# Designing an antibody Fv against a DUF433 protein

The target, a DUF433 domain-containing protein from Halobacteria: MSIIRDDDVLGGEPRIDGTRVGVRHVAARVIGGGQSPAQVADQFDVSLAEVYESLSHYYAHIEEMRELEQENEAAFERLRESSLKPKETVQ

The starting antibody Fv: VH: EVQLVQSGAEVKKPGESLKISCKGSGYSYRSSLIGWVRQMPGKGLEWMGIIKLRSSDIRYSPSFQGQVTISADKSITTAYLQWSSLKASDTAMYYCARLSMSYAEMYWGQGTLVTVSS VL: DIVMTQTPLSSPVTLGQPASISCRSSQSLLNIFLLNEISWLQQRPGQPPRLLIYDISYRDSGVPDRFSGSGAGTDFTLKISRVEAEDVGVYYCMQSSDFLATFGGGTKVEIK

The predicted pose of the binder on its target:
């Protein structure tokens, strides 16, 4: 119920229904940042239940979550390299 | 269609009070905040403070703590920014903005120009 | 507080040529599970700001693909692959890793 996808919202990433808060955003704060689920619920102004559902979704889909992060990083680096190299290297 | 409509421009003298408003409509998503941003003439943007829509929690940037009051009506369709005693240095453009808490969505009001001169 | 420093302050660019804007944070914004929470905003002359890029590299709806964001840690970049006349304005980076966000000082893009 709480976690949905929509191709037009957050690029299709899983998110808390009715918000633009992604599973990735919740996981980053709790898992990556070491914040408690209650702190993250307060920060994103969502329910504690929605935070736990996001974490459950993250761990149930952990390979997809990691692939999304890697894909974004790869596209990011390709654009940086193609756009910045002549200016930064020559200077 | 999300819209934020701010109250009109104000011309004031130092020491006067002022309350400006930002009325929102057409929202699609919860888990959002409404914030106030100051832009001094010829300068950049600076956050003044925010109000979270679900919890009604209000937080100020340190530079503005105690300098202004942020409030909203019960439904939080209209947010307010208020000075008890204006200074000439308060002359600026003031924007309201509505953002998702993930900062992945953002809507801005048209701005309210406040001119404080003696 | 996290300070966001933008360079250059002004970027005059010939139509159709690329532009590149840098933003540096005073503290690292990266952790092992996050894309850094950096946004880029555009403020056209006489208009309110508008969101271009969120989470470093994600374009907001309706933003042309000539805009791209990149970076990690303390260093972030907004690129415009081919500048058009409507791209004139001031661009701001914004970090949202802390509870209350902060803006960079802005970079003016103009046609020369």
């Amino acid at each position: 119920m709480s976690i949905i996808r929509d191709d037009d919202v957050l690029g299709g990433e899983p998110r808390i229904d009715g918000t633009r808060v992604g599973v990735r955003h919740v996981a980053a704060r709790v898992i990556g940042g070491g914040q408690s689920p209650a702190q993250v619920a307060d920060q994103f102004d969502v329910s504690l239940a929605e935070v736990y559902e996001s974490l459950s979704h993250y761990y149930a889909h952990i390979e997809e979550m990691r692939e999304l992060e890697q894909e974004n990083e790869a596209a990011f680096e390709r654009l940086r390299e193609s756009s910045l190299k002549p200016k930064e290297t020559v200077q | 269609e999300v819209q934020l409509v701010q109250s009109g421009a104000e011309v004031k003298k130092p020491g006067e009070s002022l309350k400006i408003s930002c009325k929102g409509s057409g929202y699609s998503y919860r888990s959002s905040l409404i914030g106030w941003v100051r832009q001094m003439p010829g300068k950049g943007l600076e956050w003044m403070g925010i109000i979270k829509l679900r919890s009604s929690d209000i937080r100020y940037s340190p530079s503005f703590q105690g300098q202004v009051t942020i409030s909203a009506d019960k439904s939080i369709t209209t947010a307010y920014l208020q000075w008890s005693s204006l200074k000439a240095s308060d002359t600026a453009m003031y924007y309201c903005a509505r953002l998702s808490m993930s900062y992945a969505e953002m809507y801005w009001g048209q701005g309210t120009l406040v001119t404080v001169s003696s | 507080d996290i300070v966001m420093t933008q360079t250059p302050l002004s970027s005059p660019v010939t139509l159709g040529q690329p532009a590149s804007i840098s933003c540096r944070s005073s503290q690292s914004l990266l952790n092992i599970f996050l894309l850094n929470e950096i946004s880029w905003l555009q403020q056209r002359p006489g208009q309110p700001p508008r969101l271009l890029i969120y989470d470093i590299s994600y374009r907001d709806s309706g933003v042309p693909d000539r805009f791209s964001g990149s970076g990690a840690g303390t260093d972030f970049t907004l690129k415009i692959s081919r500048v058009e006349a409507e791209d004139v304005g001031v661009y701001y980076c914004m970090q949202s890793s802390d509870f209350l966000a902060t803006f960079g000082g802005g970079t003016k893009v103009e046609i020369k």

The site combines target loops bearing L10, G18 to V21 and D45 with helices bearing R24, H25, R29, D42 to F44 and E50. Numbering is sequential along each chain, without an antibody numbering scheme. All structures and effects on binding are computed, and none has been tested experimentally. Each round starts from the baseline, the best design so far.

## Round 1: heavy-chain L to T at position 33 and S to N at 102, light-chain L to V at 35

Problem: How do these swaps in CDR-H1, CDR-H3 and CDR-L1 fare?

Solution: The variant outperforms the start in silico and becomes the baseline. Heavy-chain N102 keeps serine's hydrogen bond to the target's R20 backbone but rests against F44 instead of V21 and H25. Light-chain position 35 moves from target N72 to A28.

As the pose shifts, heavy-chain Y29 loses its contacts, while target D45 gains a hydrogen bond from heavy-chain S32, a salt bridge from K52 and a glancing contact from T33. This polar network may explain the gain, but no single swap can be credited.

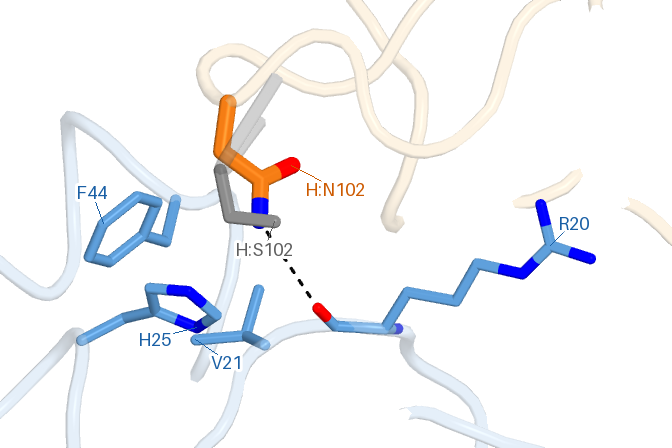
Heavy-chain S to N at position 102, old side chain gray and new orange, with target R20, V21, H25 and F44 in blue. The close-ups each come from a single predicted structure, whose polar contacts are dashed; the text goes by what most predictions agree on, which may be fewer bonds.

## Round 2: heavy-chain M to G at position 101 and E to L at 105, light-chain I to F at 32

Problem: What happens when CDR-H3 sheds bulk and charge while CDR-L1 acquires a ring?

Solution: The result is a predicted loss, so the baseline stands. Heavy-chain G101 gives up methionine's contact with target Q43, and heavy-chain L105 loses glutamate's contact with target R20. Light-chain position 32 has no stable partner before or after. The pose moves, and heavy-chain N102 loses its backbone partner at target R20; new bonds elsewhere apparently do not compensate.

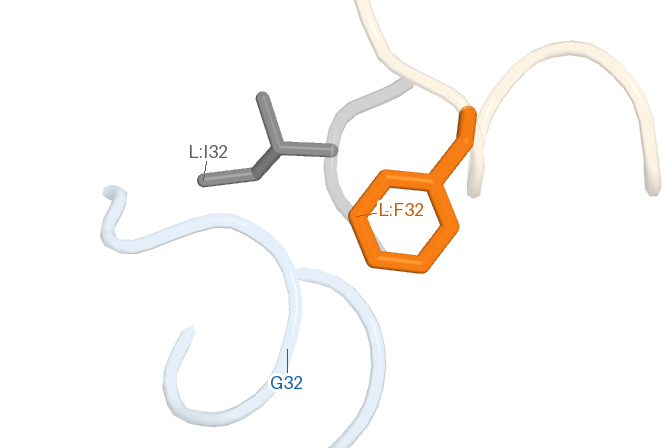
Light-chain I to F at position 32 near target G32, with the old binder overlaid on the new pose.

## Round 3: light-chain I to F at position 32

Problem: What does this phenylalanine do alone?

Solution: It is predicted to be neutral and is not kept. The ring reaches target I31 and G32, where isoleucine makes no lasting contact, so extra packing need not bring a gain.

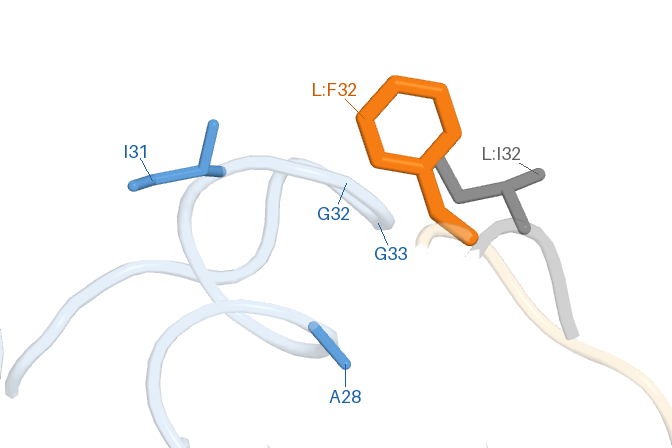
Light-chain I to F at position 32, with target A28, I31, G32 and G33.

## Round 4: heavy-chain S to D at position 100

Problem: Does an acid suit this CDR-H3 position?

Solution: It is inferior by the score and is dropped. Serine has no steady partner, whereas aspartate forms a salt bridge with target R20. However, the pose shifts and heavy-chain K52 loses its bridge to target D45, plausibly an unfavorable trade.

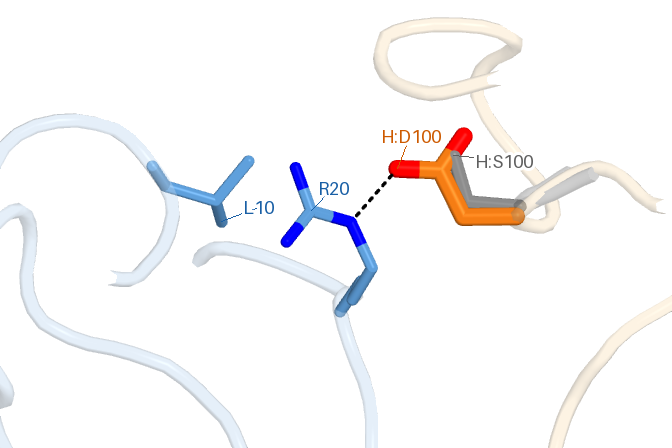
Heavy-chain S to D at position 100 near target L10 and R20, with the old binder overlaid on the new pose.

## Round 5: heavy-chain Y to N at position 29

Problem: How does a small amide compare with a ring in CDR-H1?

Solution: The two tie in silico, and tyrosine stays. Neither engages the target consistently, which probably explains the tolerance. Light-chain V35 gains contact with target R24 without evident benefit.

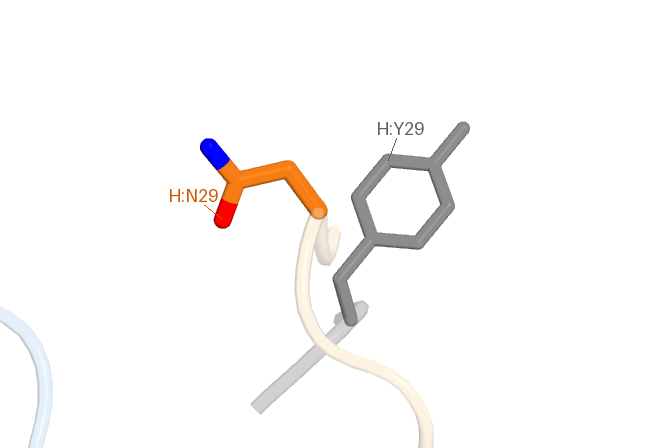
Heavy-chain Y to N at position 29, old binder overlaid on the new pose, with no target residue close enough to draw.

## Round 6: heavy-chain R to W at position 30 and R to G at 54, light-chain L to F at 30

Problem: What follows from replacing arginines in CDR-H1 and CDR-H2 while enlarging a CDR-L1 residue?

Solution: The variant underperforms in silico and is set aside. In a shifted pose, heavy-chain W30 loses arginine's packing against target T19 and its salt bridge with E50. Heavy-chain G54 loses faint contacts around target D45. Light-chain F30 retains target F76 and adds N72, so the heavy-chain losses seem the likelier cause.

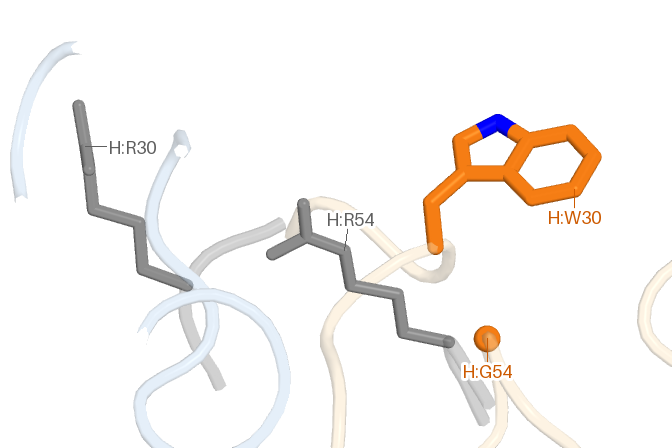
Heavy-chain R to W at position 30 and R to G at 54, old binder overlaid on the new pose, with no target residue close enough to draw.

## Round 7: heavy-chain Y to F at position 29, A to L at 104 and E to P at 105

Problem: How do more hydrophobic CDR-H1 and CDR-H3 loops perform?

Solution: They bring a large predicted loss and are discarded. In the baseline, heavy-chain A104 and E105 both lie against target R20. The variant cannot be placed reliably, so its contacts offer no explanation, though proline might distort CDR-H3.

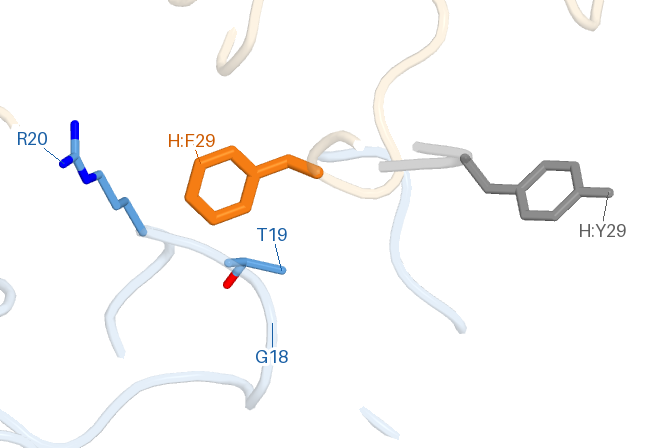
Heavy-chain Y to F at position 29, overlaid on the baseline pose beside target G18, T19 and R20.

## Round 8: heavy-chain Y to Q at position 29

Problem: Does a longer amide behave differently from asparagine?

Solution: This swap is also predicted to be neutral, leaving the baseline unchanged. Like tyrosine, glutamine finds no stable partner. Contacts gained elsewhere, including heavy-chain R30 bonding to the target's D17 backbone, make no clear difference.

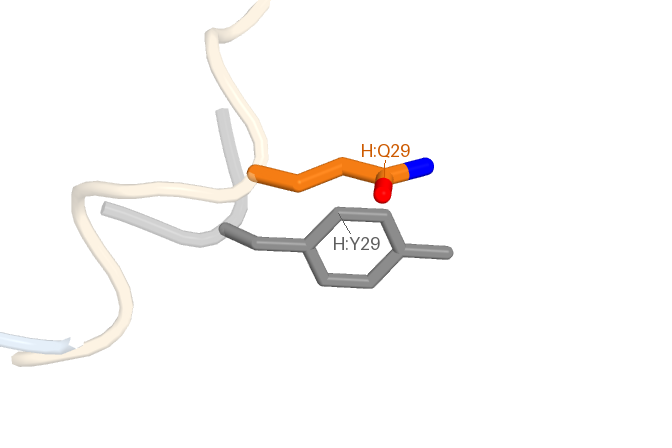
Heavy-chain Y to Q at position 29, with no target residue close enough to draw.

## Round 9: light-chain Y to D at position 58

Problem: What comes of exchanging a CDR-L2 ring for an acid?

Solution: The swap is predicted to be deleterious and is rejected. Tyrosine covers target L10 and G11 and hydrogen-bonds to E13. The variant's pose is uncertain, but aspartate is presumably too short for that packing and could repel target E13.

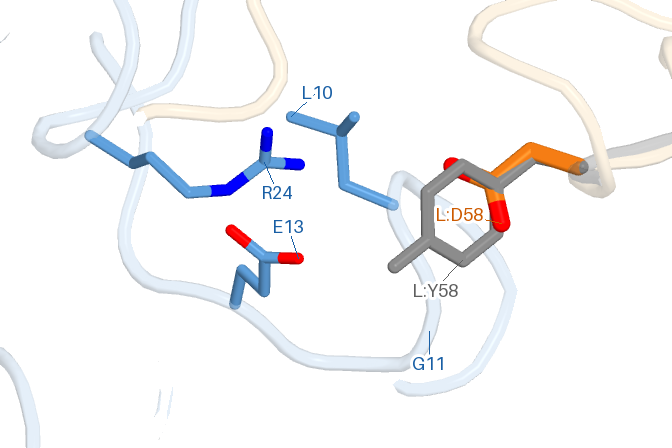
Light-chain Y to D at position 58, overlaid on the baseline pose beside target L10, G11, E13 and R24.

## Round 10: heavy-chain M to G at position 101

Problem: How does the glycine from round 2 fare alone?

Solution: It gives a predicted gain and joins the baseline. Methionine's packing against target Q43 gives way to a hydrogen bond from the glycine backbone to target D45. Heavy-chain T33, S55 and R30 gain bonds to target D45, D42 and the D17 backbone, respectively. Removing the side chain may let these polar groups approach, and round 2's loss evidently involves its other swaps.

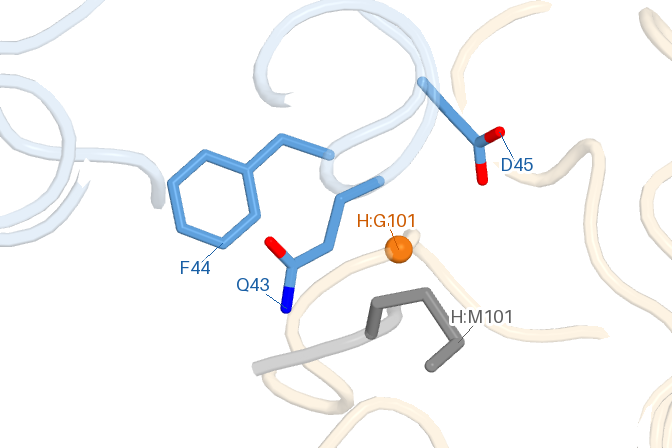
Heavy-chain M to G at position 101, with target Q43, F44 and D45.

## Round 11: heavy-chain S to R at position 32, N to P at 102 and E to L at 105

Problem: What does a CDR-H1 arginine do alongside a less polar CDR-H3?

Solution: The combination is far inferior by the score and is not adopted. Heavy-chain R32, like serine, only grazes target D45. Proline keeps contact with target F44 but cannot reproduce asparagine's bond to the R20 backbone, and leucine loses glutamate's contact with R20. The pose shifts, and heavy-chain K52 switches its salt bridge from target D45 to D42. Any of these changes could contribute.

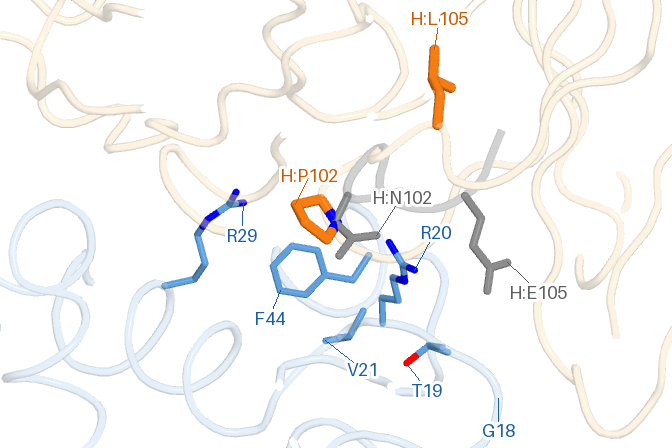
Heavy-chain N to P at position 102 and E to L at 105, with target residues including R20, V21 and F44.

## Round 12: heavy-chain R to Y at position 30

Problem: How does tyrosine compare with arginine here in CDR-H1?

Solution: Tyrosine is superior by the score and is carried forward. Arginine touches target T19, bonds to the D17 backbone and pairs with E50. Tyrosine instead lies across target G18, T19, V46 and E50, hydrogen-bonding to E50. A ring tipped with a hydroxyl seems to suit this partly polar patch; round 6's tryptophan lacks that group, though it comes with other swaps.

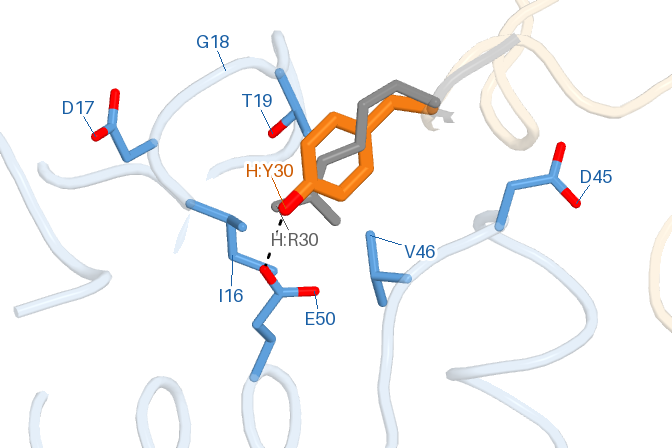
Heavy-chain R to Y at position 30, with target residues including G18, T19, V46 and E50.

## Round 13: heavy-chain S to D at position 100

Problem: What does this aspartate do in the updated baseline?

Solution: It underperforms by a wide margin in silico, so serine remains. Serine now brushes target D45, and the variant has no dependable pose. An added acid may disturb the network around D45, an inference that also fits round 4.

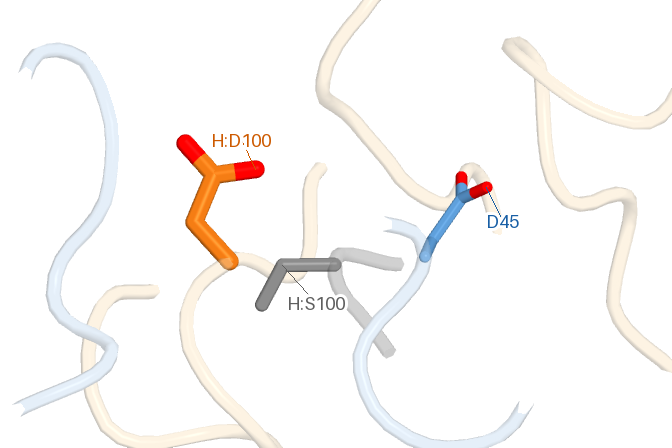
Heavy-chain S to D at position 100, with target D45.

## Round 14: heavy-chain A to L at position 104

Problem: What is the effect of this CDR-H3 leucine alone?

Solution: No clear change is predicted, and alanine is retained. Leucine preserves the backbone hydrogen bond and packing with target R20 and adds V21. Heavy-chain Y30 meanwhile loses target V46 and E50, perhaps cancelling the gains. This tolerance casts suspicion on round 7's proline, although the baselines differ.

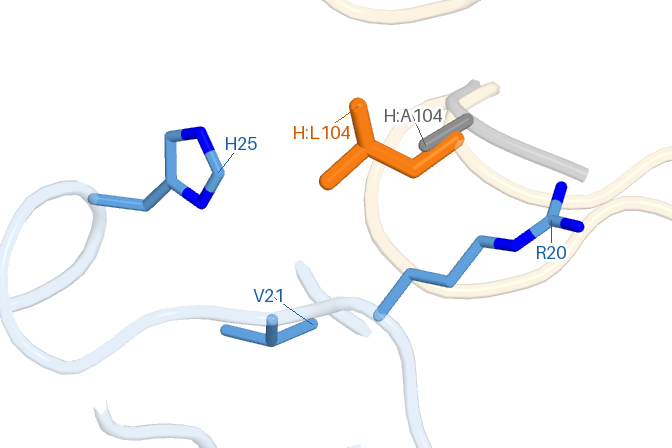
Heavy-chain A to L at position 104, with target R20, V21 and H25.

## Round 15: heavy-chain Y to R at position 30, N to S at 102 and E to L at 105

Problem: What happens when two starting residues return alongside a CDR-H3 leucine?

Solution: The set is predicted to be strongly deleterious, and the baseline holds. It replaces heavy-chain Y30, which meets target E50, and heavy-chain N102 and E105, which meet target R20. Without a trustworthy pose, the loss cannot be traced to particular contacts.

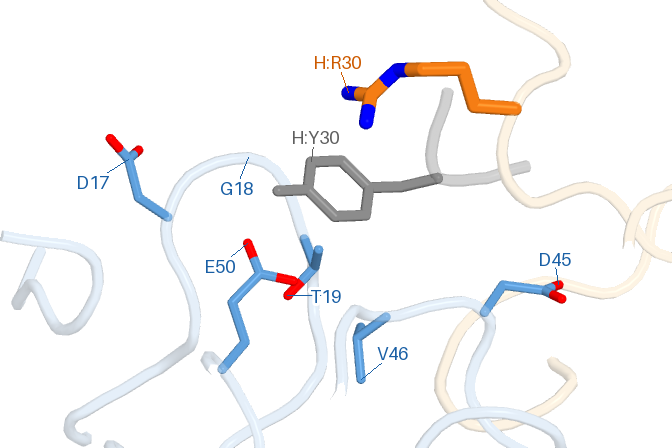
Heavy-chain Y to R at position 30, overlaid on the baseline pose beside target residues including D17, T19 and E50.

## The final design

The best design overall comes from round 12: VH: EVQLVQSGAEVKKPGESLKISCKGSGYSYYSSTIGWVRQMPGKGLEWMGIIKLRSSDIRYSPSFQGQVTISADKSITTAYLQWSSLKASDTAMYYCARLSGNYAEMYWGQGTLVTVSS VL: DIVMTQTPLSSPVTLGQPASISCRSSQSLLNIFLVNEISWLQQRPGQPPRLLIYDISYRDSGVPDRFSGSGAGTDFTLKISRVEAEDVGVYYCMQSSDFLATFGGGTKVEIK

It carries heavy-chain Y30, T33, G101 and N102 and light-chain V35. It far outperforms the start in silico, with moderate confidence in the modeled interface.

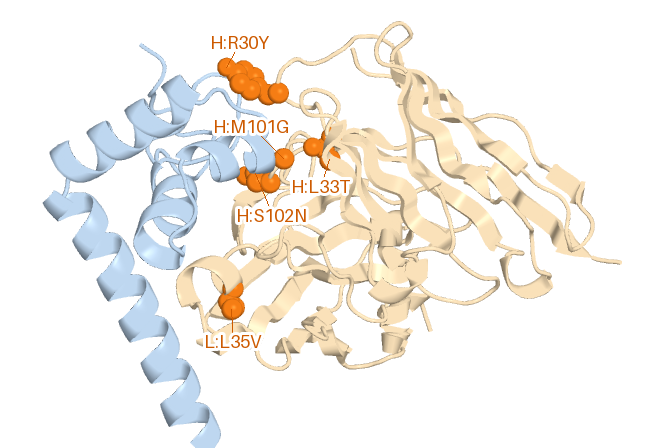
The final complex, target pale blue and binder pale orange, with side chains that differ from the start as orange spheres.

## What this target wants

The predictions favor surrounding target D45 with polar and basic partners: heavy-chain T33, K52, R54 and the backbone of G101. They also favor tyrosine at heavy-chain position 30, spanning target T19 and E50. Of the retained swaps, only the glycine and tyrosine are tested alone.

Heavy-chain N102, A104 and E105 meet target R20, suggesting a hydrogen-bonding side chain at 102, alanine or leucine at 104, and glutamate at 105. Every variant replacing that glutamate underperforms in silico, although always with other swaps. Light-chain Y58 supplies a ring and hydroxyl for target L10 and E13, while the light-chain acids E37 and D55, never varied, pair with target R29 and R24.

Heavy-chain position 29 and light-chain position 32 tolerate the single swaps tried without a predicted gain. The predictions disfavor aspartate at heavy-chain 100 or light-chain 58 and, less directly, proline at heavy-chain 102 or 105.